Designing a minibinder against bacterial translation initiation factor IF-1

A tyrosine in a loop, with a proline beside it and a leucine close by, is the most distinctive residue of this site on bacterial translation initiation factor IF-1. The site also takes in the target's N-terminus, another loop and parts of several strands.

The target sequence is: MRIHQRAIVLQVLKGGTFRCHLRDNENHEVNAYPCGNMRRHRIVLCAGDEVTVELSPYDLERGRVIWRQSVE

The starting design is a helical minibinder of 80 residues: SNKKILKRVTKLLREKNGVEGDEDEDGEPDPTLDTLAEVIQILREQYDKTTDPKERRYILWLIRIFIRLYKELKAILAAQ

Backbone model:
């Protein structure tokens, strides 16, 4: 059971994780790591990027980046 | 204060579904409909007690998240 939320990358952290806040709730921050597919394709994320994060209902402050939204 | 209600919700979910340690996404069971309904009820009660507008908005956001999970799980179960 997984929660999908749009988020904005605020900062790239050491160890390859990302501090983000949710687009729909800027007061909720998430520490996210890239999913395996993003790591295999060496997708680079930068501050300001919009992503989709996958959160566990058991820990809403930690998540997995599964998608990088393109500039439309 | 936002961390307080969030911690209470996740603690309830963990206790009700037998999640005791730091299980990551690989070992986590799905919550039940009954557990999700209980979380939503706790959030509604907390909302009624809360007067600060910023905290009320945060609780509403949590309520929306868990209502969406509840509906999604209900739809999955109805398809079985």

None of these binders has been made or assayed, so every structure and every effect on binding is a prediction. Each trial is compared with the parent sequence, meaning the best design up to that point.

1. What does Y58K do in the binder's helix 3, where the binder's own tyrosine rests against target N25 and H28 and hydrogen bonds to H28? Predicted binding is far weaker, and the mutation is dropped. The binder can no longer be placed reliably on the target. A flexible, charged lysine probably cannot replace a flat ring that offers both a packing surface and a hydroxyl for the histidine.

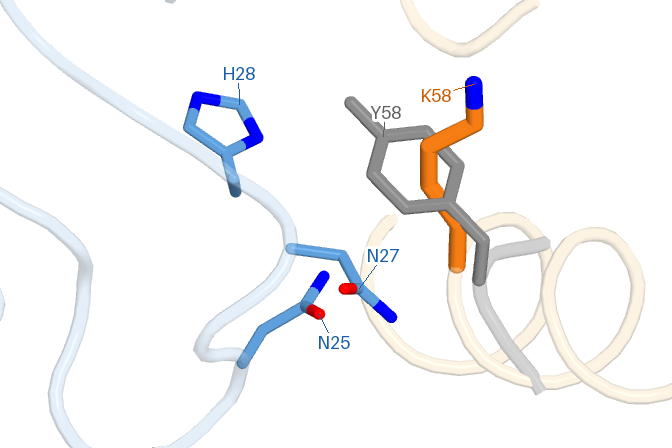
Binder Y58K is shown with target N25, N27 and H28, with the old side chain in gray, the new one in orange and the target's residues in blue. In every panel, a dashed line is a polar contact in that particular model; the text goes by what most predictions agree on, which may be fewer bonds.

2. Binder I65, also in helix 3, lies against the target's strand residues I3 and Q5. How does I65V fare? It is predicted to be harmless but no improvement, so the parent sequence stays. Valine keeps the contact with I3 and loses Q5, which gains a hydrogen bond from binder W61. A slightly smaller aliphatic side chain appears sufficient here.

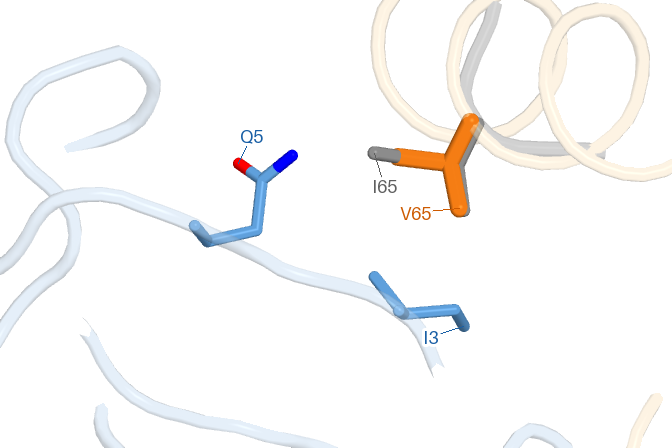
Binder I65V is shown with target I3 and Q5.

3. What follows from L13V in helix 1, where the binder's leucine meets target P57 and Y58? The modelled interaction gets much weaker, and leucine stays. No dependable binding arrangement emerges for the variant. Valine is shorter and less suited to a helix, so it may fail to reach the two rings or may unsettle helix 1.

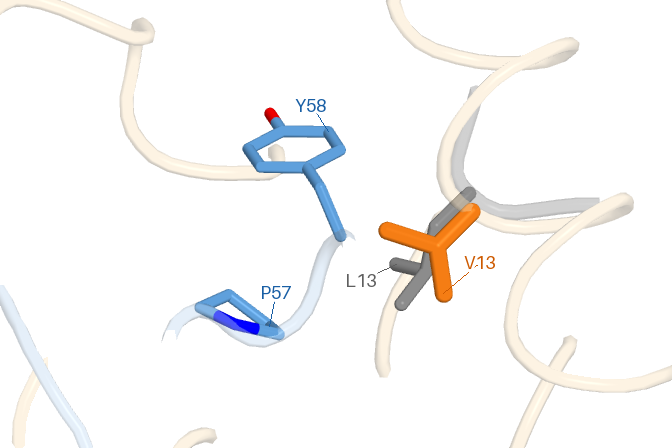
Binder L13V is shown with target P57 and Y58.

4. Binder I76, near the end of helix 3, has no lasting contact with the target. Does I76R make a difference? It is predicted to strengthen binding and enters the parent sequence. The arginine only grazes target M1, but target R2 gains a hydrogen bond from the backbone of binder E25 and a salt bridge with binder E28. The arginine's own contact explains little; a polar residue may simply suit this position better than a hydrophobic one.

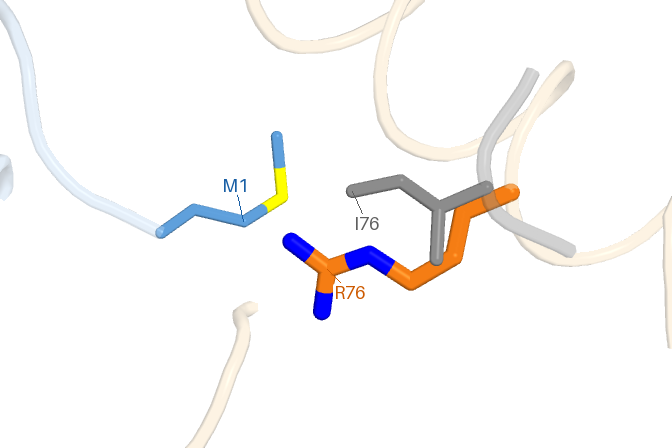
Binder I76R is shown with target M1.

5. In the binder's loop, E25 touches target R64 and hydrogen bonds through its backbone to target R2, while L73 in helix 3 rests on target M1. What comes of E25P + L73Q? The variant is predicted to bind more tightly, and both mutations are carried forward. P25 keeps the backbone bond and Q73 still meets M1. Binder D26 gains salt bridges to target R2 and R64, while binder E28 loses its bridge to R2 and binder L6 loses contact with target H28. Proline may stiffen the loop in a useful shape, though neither mutation can be credited alone.

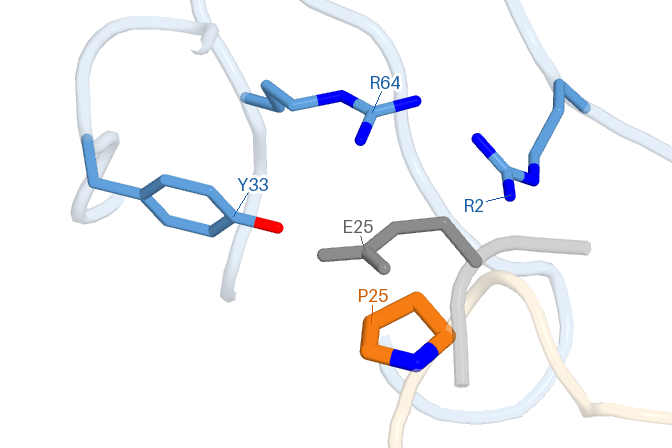
Binder E25P is shown with target R2, Y33 and R64.

6. The backbone of binder loop residue P29 hydrogen bonds to target Y58, and binder L36 in helix 2 makes no consistent target contact. What is the effect of P29A + L36F? The pair is predicted to be very harmful and is discarded. A29 keeps the bond and F36 reaches target M1, but the binder's loop loses the links from D26 to target R64, E28 to target S56 and P31 to target M1. Added flexibility, crowding by the phenylalanine, or both may displace the loop.

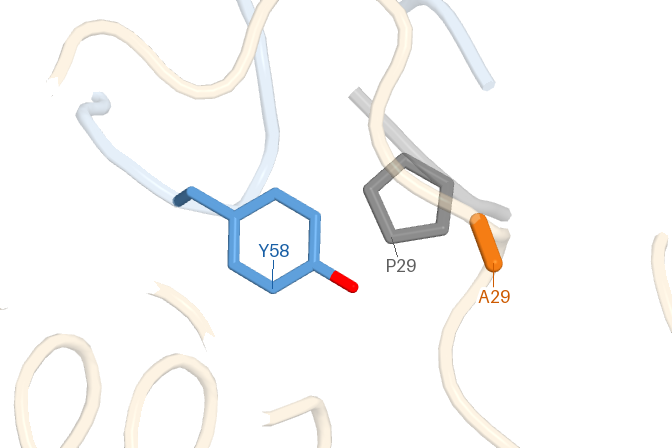
Binder P29A is shown with target Y58.

7. How does the design respond to P31L, at a binder loop proline that nestles against target M1, P57 and Y58? Predicted binding is essentially unchanged, and proline is retained. Leucine touches the same residues, while target Y58 gains a hydrogen bond from binder N17 and packing from binder P29. This position seems to need nonpolar surface more than the proline ring itself.

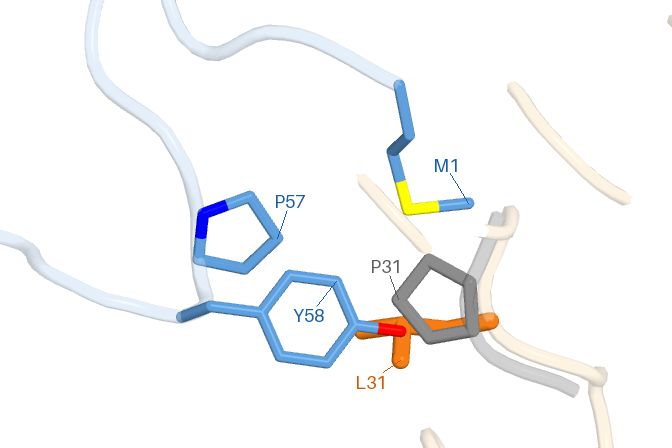
Binder P31L is shown with target M1, P57 and Y58.

8. In helix 1, binder L13 contacts target P57 and Y58, and binder R14 lies along that tyrosine and hydrogen bonds to its backbone. What does L13M + R14Y bring? It is predicted to weaken binding greatly, and neither mutation is kept. M13 preserves the leucine's contacts, but Y14 only brushes target Y58 and the hydrogen bond is gone. Binder T10 and P31 also lose hold of that tyrosine, and P31 leaves target P57. Loss of the arginine is a plausible cause, although the methionine may contribute.

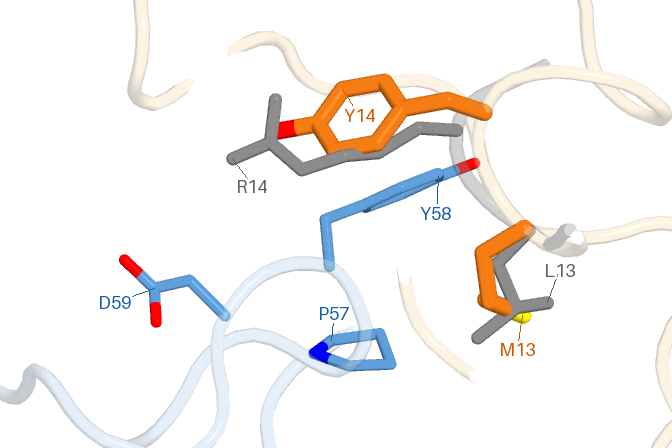
Binder L13M + R14Y is shown with target P57, Y58 and D59.

9. What happens with L6D, where the binder's helix 1 leucine sits against target L60 and E61? This variant is predicted to bind far more weakly and is set aside. Aspartate still touches L60 but puts a negative charge near E61. Binder F66 loses target L60 and binder P31 loses target P57, while new contacts form from binder T10 to L60 and binder W61 to target Q5. Charge repulsion and poorer hydrophobic cover for L60 are the likely costs.

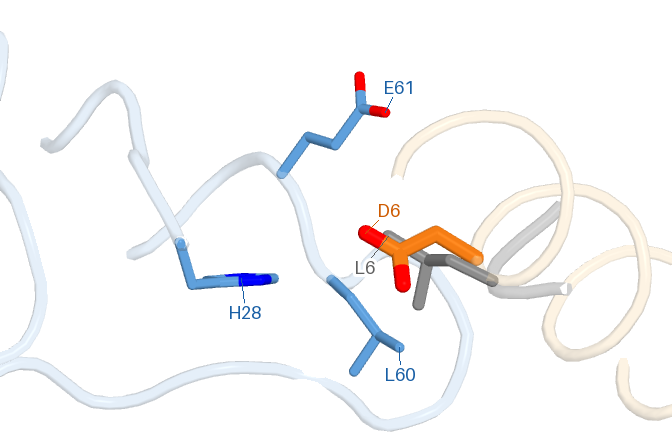
Binder L6D is shown with target H28, L60 and E61.

10. Binder R76 in helix 3 makes only glancing contact with target M1. Does R76H matter? The modelled interaction stays about as strong, and arginine remains. Histidine has no persistent target contact, which suggests that the earlier gain here owes more to replacing isoleucine than to anything specific to arginine.

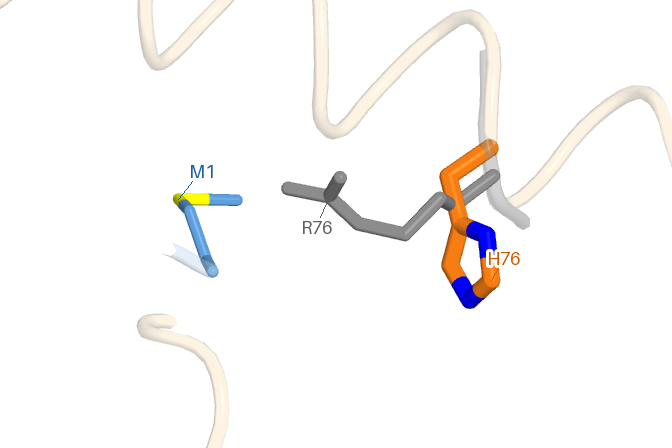
Binder R76H is shown with target M1.

11. Binder loop residue D30 touches target M1 and hydrogen bonds to its backbone, and binder I65 in helix 3 contacts target I3. How does D30P + I65L turn out? Predicted binding is stronger, and both mutations join the parent sequence. P30 stays against M1 without the hydrogen bond, and L65 reaches target L60 as well as I3. Leucine may span these hydrophobic side chains better and proline may steady the loop, but the trial does not separate their effects.

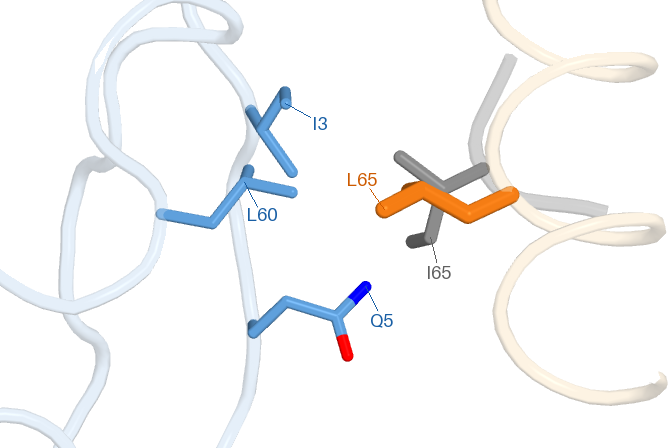
Binder I65L is shown with target I3, Q5 and L60.

12. Binder T10 in helix 1 and E28 in the loop both lean on target Y58, and E28 also hydrogen bonds to target S56. What results from T10I + E28A? The pair is predicted to be harmless, with no clear benefit, and is not adopted. Both new residues still meet the tyrosine and I10 adds target L60, but the S56 bond disappears and binder L13 loses target P57. The gains and losses may cancel.

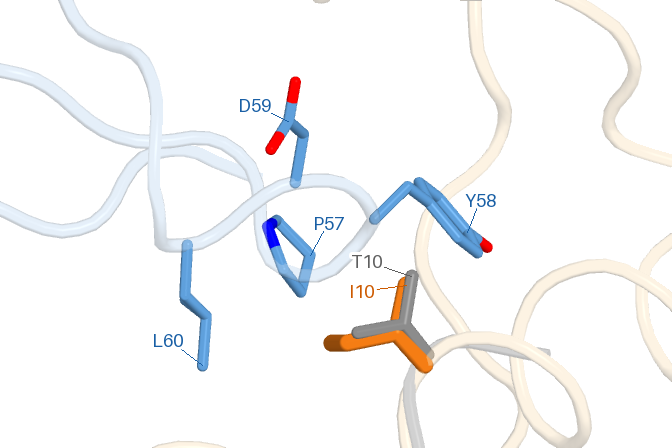
Binder T10I is shown with target P57, Y58, D59 and L60.

13. What about L65Y, at the binder's helix 3 leucine that touches target I3 and L60? The modelled interaction gets far weaker, so leucine stays. Tyrosine keeps both partners, and contacts even appear from binder P25 to target R2 and binder R68 to target I3. The contacts do not explain the result. Since valine, isoleucine and leucine are all accommodated, a large ring with a polar tip may fit poorly.

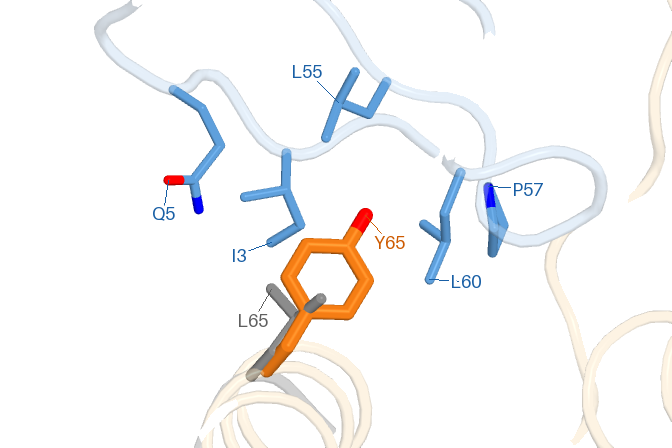
Binder L65Y is shown with target I3, Q5, L55, P57 and L60.

14. On helix 1, binder L6 meets target L60 and E61, and binder L13 meets target P57 and Y58. Where does L6A + L13W lead? It is predicted to be severely harmful and is rejected. The binder has no convincing placement on the target. Alanine may leave a gap and tryptophan may be too bulky; either would fit the earlier trials at these positions.

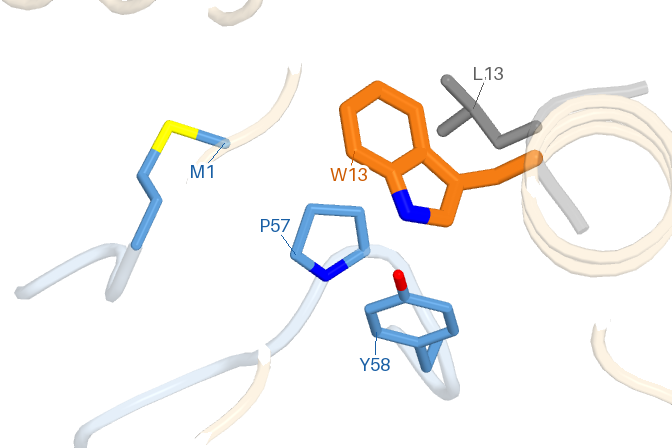
Binder L13W is shown with target M1, P57 and Y58.

15. Binder loop residue D26 forms salt bridges with target R2 and R64, close to the like charge of target E54. What does D26E change? Predicted binding holds about level, and the parent sequence stands. Glutamate bridges only to R64, and binder L6 regains contact with target H28. Pairing with both arginines appears unnecessary.

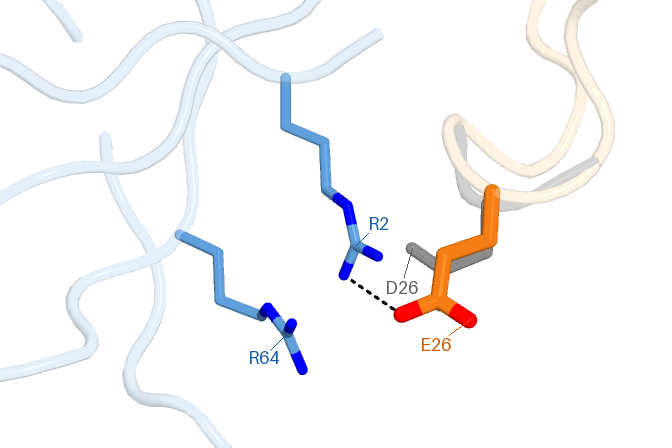
Binder D26E is shown with target R2 and R64.

16. Binder D26 pairs with those same target arginines, while binder K54 in helix 3 scarcely reaches target N27. How does D26A + K54R compare? The variant is predicted to bind about as tightly and is not carried forward. A26 loses the salt bridges and merely skims target R2, while R54 hydrogen bonds to N27. Either the bridges are worth little, as is common on a protein surface, or the new bond offsets their loss.

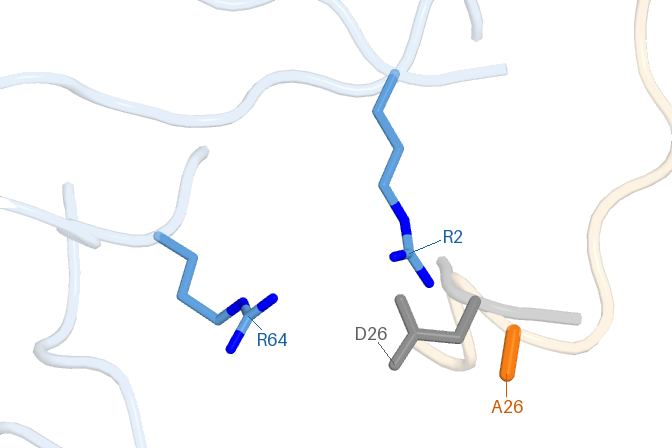
Binder D26A is shown with target R2 and R64.

The best design overall is the one from trial 11, which carries E25P + D30P + I65L + L73Q + I76R. Its interface is modelled with confidence, and it is predicted to bind far more tightly than the starting design.

Its sequence is: SNKKILKRVTKLLREKNGVEGDEDPDGEPPPTLDTLAEVIQILREQYDKTTDPKERRYILWLIRLFIRLYKEQKARLAAQ

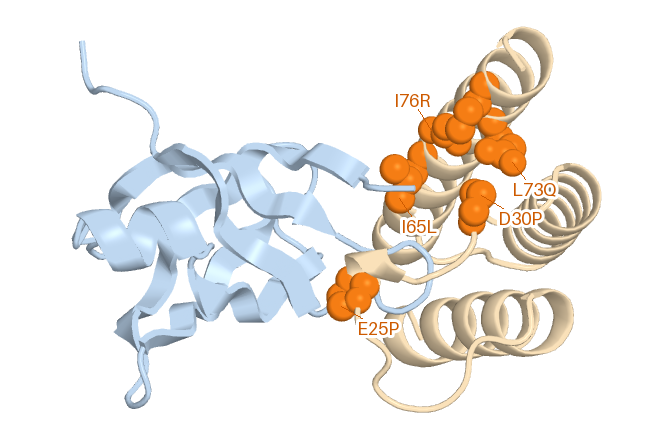
The whole final complex is shown with the target in pale blue, the binder in pale orange and the side chains that differ from the start as orange spheres.

The predictions favor a binder that wraps the target's P57, Y58 and L60. Helix 1 does much of this, with leucine preferred at binder positions 6 and 13. Binder R14, which bonds to the backbone of target Y58, is worth keeping, although it is never changed alone. In helix 3, the predictions favor tyrosine over lysine at binder position 58, which faces target N25 and H28 together with binder W61. Binder position 65 suits a medium-sized aliphatic side chain against target I3 and L60, alongside the unvaried binder residues F66 and L69.

In the binder's loop, the favored design has prolines at 25, 29 and 30, each judged only in combination with another mutation, and a nonpolar residue at 31 against target M1, P57 and Y58. The acidic side chains at binder positions 26 and 28 appear replaceable, and a polar residue is preferred to isoleucine at 76. For strong predicted binding, avoid a negative charge at binder position 6, valine at 13, lysine at 58 and tyrosine at 65, as well as the pairs P29A + L36F, L13M + R14Y and L6A + L13W.